# Reshaping a nanobody against Immunity protein 51

The target, Immunity protein 51 from Actinomycetes, possibly one domain of it: MPFLVVERDQFVARFPASPADDLEQLEDQDFYVTLTGGPTYYATVMTLGAIDAALRRWAVTGEAAGGRYFFTTDLVITPRPGLTAMIDAIEGLVREGEIGGACQVIPDPT

The starting nanobody: QVQLVESGGGLVQPGRSLRLSCAASGYGFRRMYMAWYRQAPGKQRELVASIQARGSANYADSVKGRFTISRDNGKNTVYLQMNSLKPEDTAVYYCNVVLYDYWGQGTQVTVSS

Predicted structure:
């Protein structure tokens, strides 16, 4: 299974990873965050640079009216790249009780 | 619950191309980490390619440069474009929702002269 797992006191975060990726250079990463006792949330974590890159790409492909807006659900923005920054952001949302307002619940993995 | 239906397999000569499709039903497709696996007779199922919800793809070394995984979230479909097919690519190809370990029934690809 091509998931990596990070465990914290309040949650387990699962995320896809490429063996070739430098995890501290990640700028656009999906996470599946299971709270202790549930539920599980889906989150998209992106830097501002990754958002800009998506908008520029959409200007070519025609998505989002040619990149006139950025929209995705379940979005968390970090100012710095990397797994450490991304997990810290997720942990902050969990500790503050904000993850349920920001991110969609999905069925727990078994 | 997600249901998966693969299509597009067949018999082709070496060097030709096929495009596999995996139609998903159920909610939440755009959030799913999806993969194609294959299984040849007498062998274990192996990962061929995977694609994250927002399109980032990964490939087994044996198919890099020849196969391309893609998705269309508007159609709830994952694709596998297979170019420069070799006899070694002969297998049943399965679509998979990685997080939940859901599998389709598979589609046969046979590469033979």
């Amino acid at each position: 299974m091509p998931f990596l797992v990070v465990e914290r006191d309040q949650f387990v975060a699962r995320f896809p990873a490429s063996p070739a990726d430098d995890l501290e250079q990640l700028e656009d990463q999906d996470f599946y965050v299971t709270l202790t006792g549930g539920p599980t949330y889906y989150a998209t974590v992106m830097t501002l640079g990754a958002i800009d890159a998506a908008l520029r790409r959409w200007a070519v492909t025609g998505e989002a009216a040619g990149g006139r807006y950025f929209f995705t659900t379940d979005l968390v923005i970090t100012p710095r790249p990397g797994l450490t920054a991304m997990i810290d952001a997720i942990e902050g949302l969990v500790r503050e009780g904000e993850i349920g307002g920001a991110c969609q619940v999905i069925p727990d993995p078994t | 619950q997600v249901q998966l239906v693969e299509s597009g397999g067949g018999l082709v000569q070496p060097g030709r191309s096929l495009r596999l499709s995996c139609a998903a039903s159920g909610y939440g497709f755009r959030r799913m980490y999806m993969a194609w696996y294959r299984q040849a007779p007498g062998k274990q199922r192996e990962l061929v390619a995977s694609i994250q919800a927002r399109g980032s793809a990964n490939y087994a070394d044996s198919v890099k440069g020849r196969f391309t995984i893609s998705r269309d979230n508007g159609k709830n479909t994952v694709y596998l474009q297979m170019n420069s097919l070799k006899p070694e690519d002969t297998a049943v190809y399965y679509c998979n929702v990685v997080l939940y370990d859901y599998w389709g029934q598979g589609t046969q690809v046979t590469v033979s002269s």

The site spans target strands and neighbouring loops. Target F3, P16 and Y32 offer a largely nonpolar surface, D28 and D30 an acidic edge, and I106 through P109 a proline-rich tail. Numbering is sequential along each chain, not by an antibody scheme. All structures and binding changes are computed by a structure prediction model, not measured.

## Trial 1: R30L+R31L+N58V

Binder R31 lies against target Y42 and Q104, hydrogen-bonds to Y32 and T73, and pairs with D74. Binder R30 and N58 have no stable partners. Predicted affinity decreases, so the starting design remains the current lead. None of the replacements engages the target steadily. Losing R31's network is a plausible cost, though the other swaps may contribute.

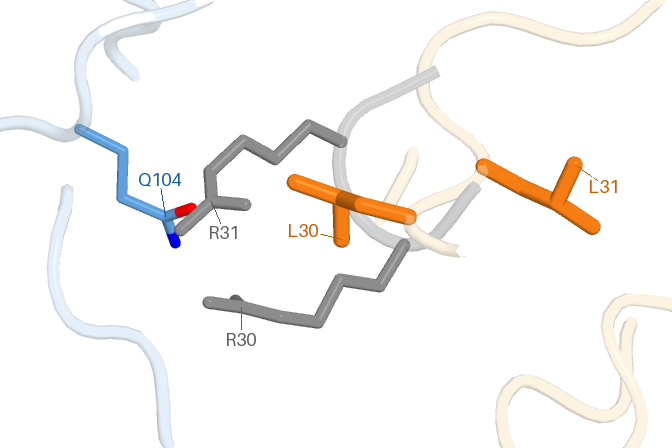
R31L+R30L near target Q104, with the old binder overlaid on the new pose, old side chains gray, new ones orange and target residues blue. Throughout, dashed lines are the polar contacts of just the one model drawn; the discussion ignores those that don't recur across predictions.

## Trial 2: N58D+V98D

Binder V98 rests on target F3, while N58 sits outside the interface. This variant comes out behind in the prediction. Binder D58 reaches target M1, and D98 still meets F3, where a carboxylate probably suits the nonpolar ring poorly.

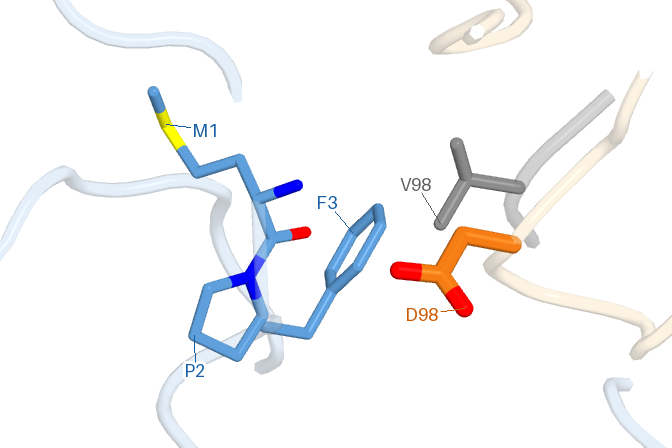
V98D beside target M1, P2 and F3.

## Trial 3: Y27F+V98A+Y100I

Binder Y27 grazes target P107, V98 touches F3, and Y100 covers P107 and P109 while hydrogen-bonding to the P107 backbone. Predicted affinity is essentially unchanged. Binder A98 keeps target F3 and I100 keeps P109, while F27 has no lasting contact. The remaining nonpolar contacts may suffice, perhaps helped by a new salt bridge from binder R54 to target D30.

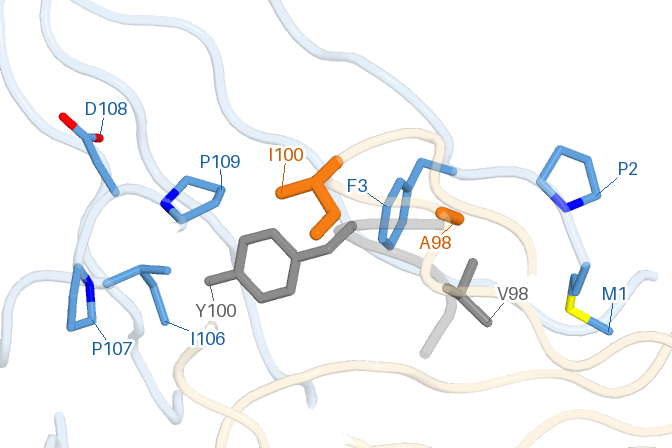
Y100I+V98A with target F3, P107 and P109.

## Trial 4: R30A+R54T

Binder R54 forms a salt bridge with target D28 and lies along T44 and M46; R30 is unengaged. The pair is expected to reduce affinity. Binder T54 keeps target T44 and gains a backbone hydrogen bond to target R57. The missing salt bridge may matter, but R30A's share cannot be separated.

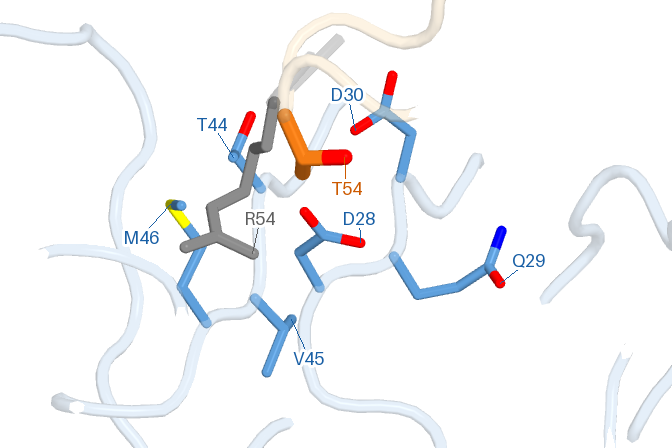
R54T near target D28, T44 and M46, with the old binder overlaid on the new pose.

## Trial 5: Y27F+R54H+N58M

These swaps replace binder R54, the partner of target D28, along with peripheral Y27 and N58. The prediction is about level with the current lead. Binder H54 only brushes target T44, M46 and R57, and M58 skims S18 and D21. The salt bridge thus seems dispensable in this combination, though the contacts do not reveal why.

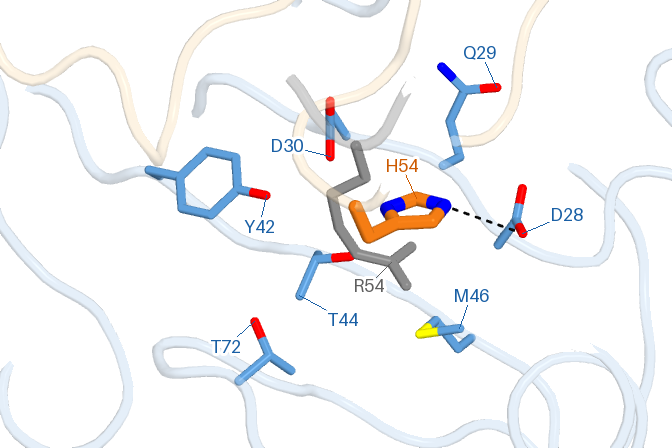
R54H among target D28, D30, T44 and M46.

## Trial 6: R54K+Y100D

Binder R54 holds target D28, and Y100 covers the tail prolines. By the model, this variant is far less likely to bind. It has no reliable placement, so new contacts cannot be read. Disturbing both regions, with a charge facing the prolines, may be too much.

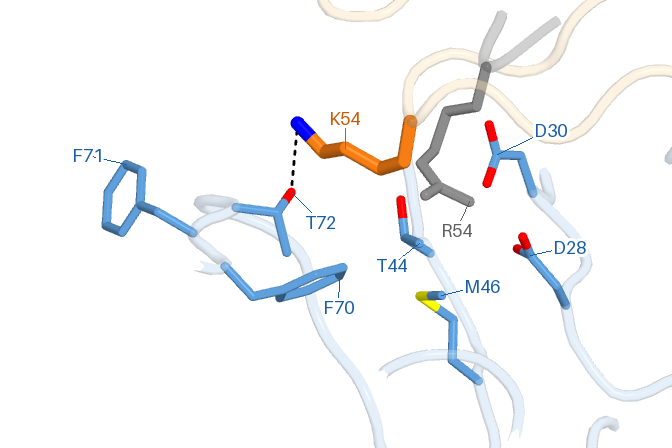
R54K with target D28, D30, T44 and M46.

## Trial 7: R31Y+Y33F

Binder R31 contacts target Y32, Y42, T73, D74 and Q104, while Y33 sits among F3, P16 and Y32. Predicted affinity increases, and this becomes the current lead. Binder Y31 gives up target T73 and D74 but adds I106; F33 adds P2. Both retain their backbone hydrogen bonds to target Y32. Broader nonpolar packing probably helps, though neither swap is tested alone.

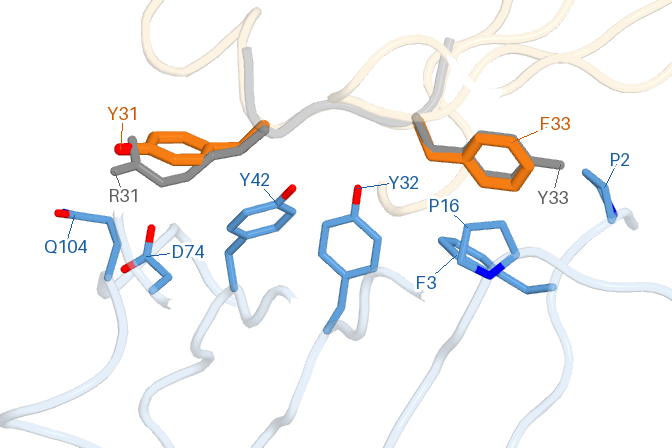
R31Y+Y33F against target P2, F3, P16, Y32 and Y42.

## Trial 8: F33Y+R54E

Binder F33 occupies the nonpolar patch, and R54 now bridges target D28 and D30. The variant is predicted to bind much more weakly, and the model cannot settle on a complex. Tyrosine was accommodated in the starting design, so suspicion falls on repulsion between the glutamate and those aspartates.

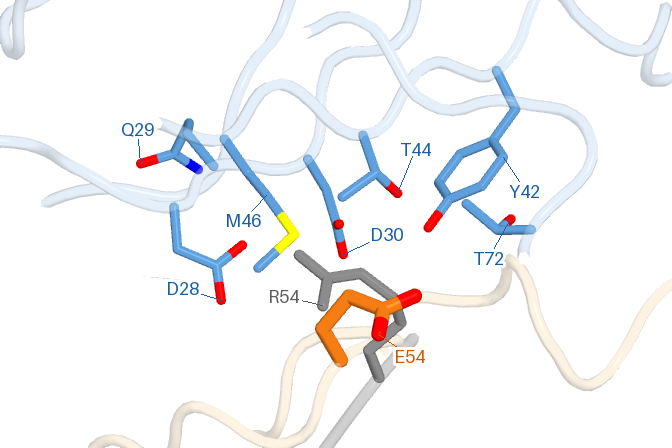
R54E near target D28, D30 and T44.

## Trial 9: R30S+F33L+Y100I

Binder F33 touches target P2, F3, P16 and Y32, Y100 spans P107 through P109, and R30 is free. Predicted affinity falls. The nanobody shifts, with L33 retaining only target P16 and I100 only P109, and binder R54 loses D28. The smaller side chains probably cover too little surface to hold the earlier orientation.

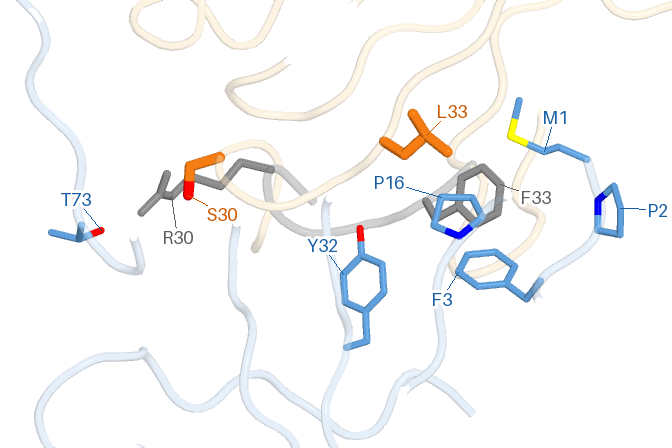
F33L+R30S with target F3, P16, Y32 and T73.

## Trial 10: Y27N+L99I

Binder Y27 skims target Q104, and L99 nestles against F3, Y32 and P109. Expected affinity hardly moves. Binder I99 keeps the same partners, as suits a similar hydrophobe, while N27 finds none. Elsewhere, a new salt bridge from binder R30 to target D74 may offset packing lost by F33.

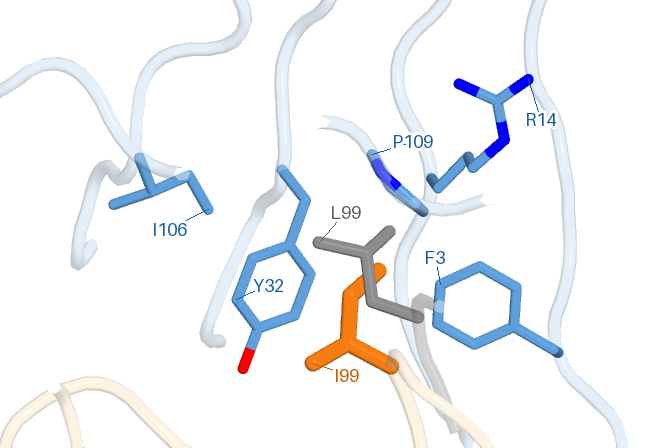
L99I beside target F3, Y32 and P109.

## Trial 11: Q52W+R54L+Y100L

Binder Q52 leans on target P16, R54 pairs with the aspartates, and Y100 lies along the tail. The combination comes out far behind in the prediction, without a dependable bound structure. Adding bulk and removing positive charge at the acidic edge could both contribute.

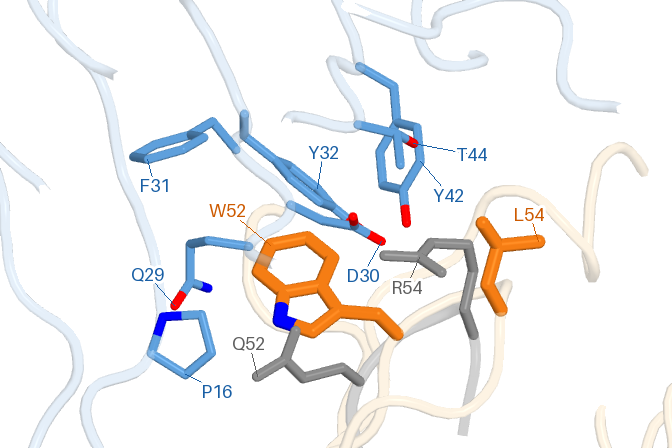
R54L+Q52W near target P16, D30 and T44.

## Trial 12: G28T+Q52E

Binder G28 has no steady partner, and Q52 touches target P16. This variant is predicted to bind more tightly, and both swaps join the current lead. Binder T28 stays unengaged, E52 keeps P16, and L99 gains target R14. The contacts do not readily explain the gain, since E52 sits near the like charge of target D30.

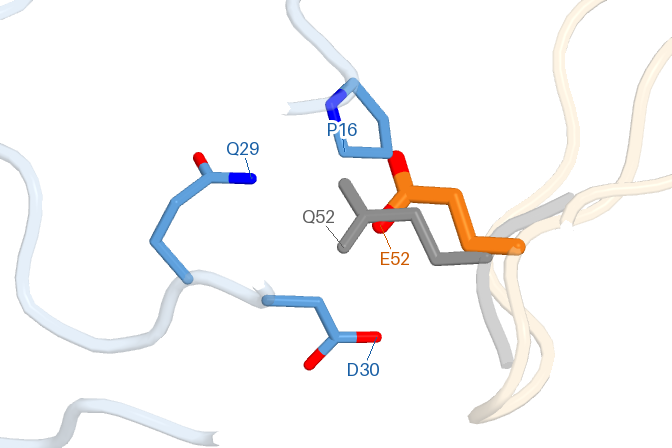
Q52E beside target P16, Q29 and D30.

## Trial 13: F33M+E52T

In the current lead, F33 meets target P2, P16 and Y32, and E52 also meets P16. The model finds this variant less likely to bind. Binder M33 touches target F3 and P16 and makes a backbone hydrogen bond to Y32, but no longer packs against it. Binder T52 scarcely reaches P16 or D30. Looser packing at either position could be responsible.

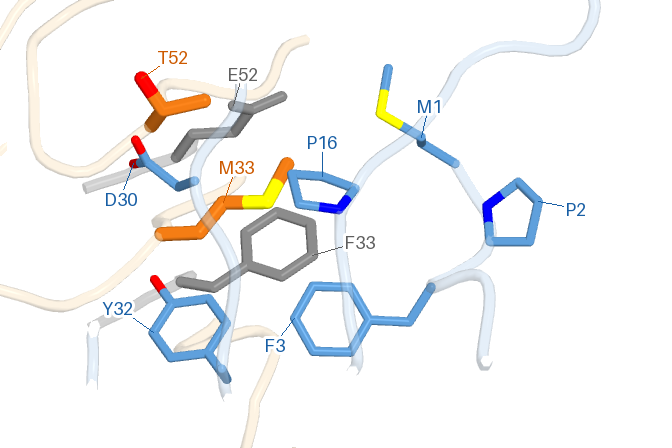
F33M+E52T with target F3, P16, D30 and Y32.

## Trial 14: F29I+M32L+Y100F

Binder F29 makes no stable contact, M32 grazes target Y32, and Y100 hydrogen-bonds to the P107 backbone while covering the tail. The swaps are expected to enhance affinity, and all are carried forward. Binder F100 lies on target I106 and P109, while binder Y27 takes over the P107 hydrogen bond. Binder I29 and L32 remain marginal to the interface. The rearrangement may fit the tail better, but credit belongs to the set.

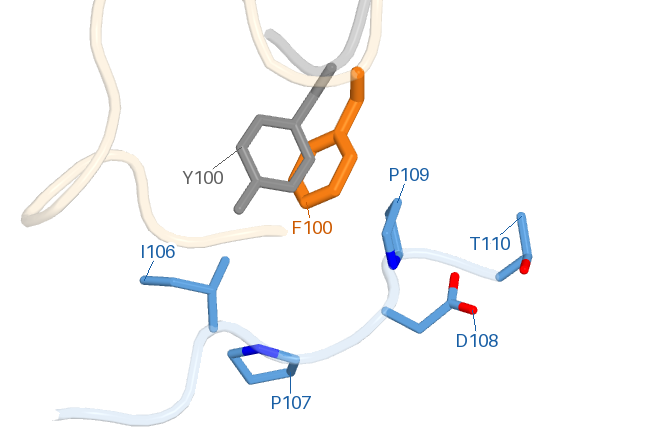
Y100F along target I106, P107 and P109.

## Trial 15: E52T+L99V+F100A

Binder E52 contacts target P16, L99 contacts F3 and Y32, and F100 contacts I106 and P109. Predicted affinity decreases. Binder T52 keeps P16, V99 trades target F3 for R14, and A100 only brushes the prolines. Trimming so much hydrophobic surface from CDR3 is a likely cause.

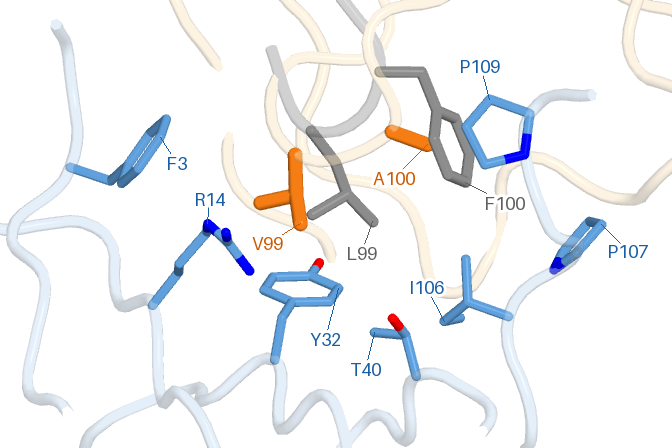
L99V+F100A near target F3, R14, Y32 and P109.

## Trial 16: R54K+V98I

Binder R54 bridges target D28 and D30 and touches T44; V98 rests on P2 and F3. The variant is predicted to bind more weakly. Binder I98 keeps its neighbours, whereas K54 loses T44 and the D30 salt bridge. Arginine's broad guanidinium probably spans the aspartates better than lysine's amine.

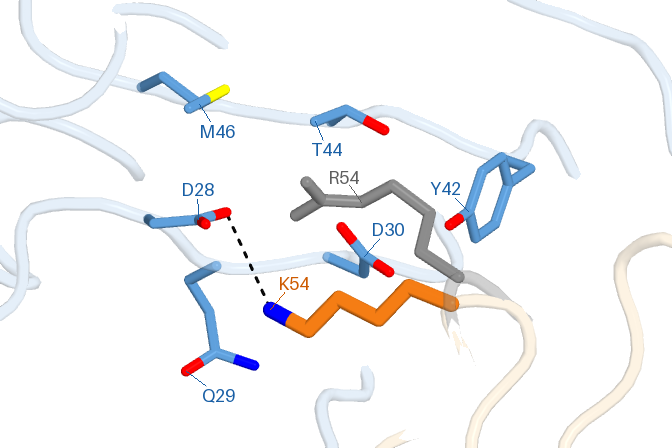
R54K among target D28, D30 and T44.

## Trial 17: Y31L+V98I

Binder Y31 lies against target Y42, Q104 and I106 and makes a backbone hydrogen bond to Y32; V98 meets P2 and F3. The prediction shows little difference, and the current lead stands. Both replacements preserve those contacts, and binder R30 gains a hydrogen bond to target Q104. In this background, position 31 apparently needs no ring.

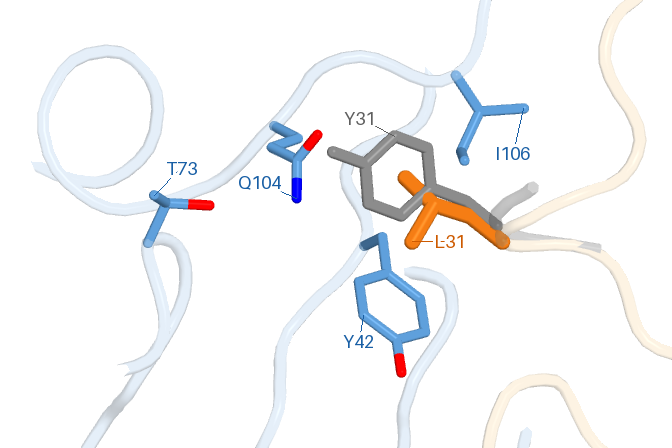
Y31L beside target Y42, Q104 and I106.

## The resulting design

The best design, from trial 14, carries G28T+F29I+R31Y+M32L+Y33F+Q52E+Y100F and comes out far ahead of the start in the prediction, with a confidently modelled interface.

Its sequence: QVQLVESGGGLVQPGRSLRLSCAASGYTIRYLFMAWYRQAPGKQRELVASIEARGSANYADSVKGRFTISRDNGKNTVYLQMNSLKPEDTAVYYCNVVLFDYWGQGTQVTVSS

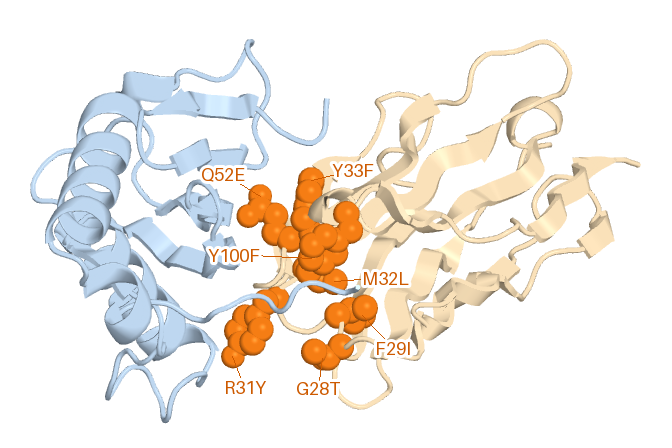
The whole final complex, with the target pale blue, the binder pale orange and changed side chains as orange spheres.

## What this target wants

The predictions favor nonpolar packing around target Y32, supported by backbone hydrogen bonds from binder positions 31 and 33. Phenylalanine is the best-supported choice at 33, where variants carrying leucine or methionine fall behind. Tyrosine or leucine serves at 31 in the final background.

In CDR3, the model favors hydrophobic residues at 98 and 99 against target F3, and F100 against the tail, with binder Y27 bonding to the P107 backbone. At the acidic edge it favors binder R54, although histidine is tolerated in one combination. Binder E52 accompanies a predicted gain that remains unexplained.

The predictions argue against acidic residues at binder 54, 98 or 100, and against shrinking 99 and 100 together. Every variant replacing binder R30 also falls behind, despite its few contacts. Because all swaps come in groups, these single-position preferences remain inferences.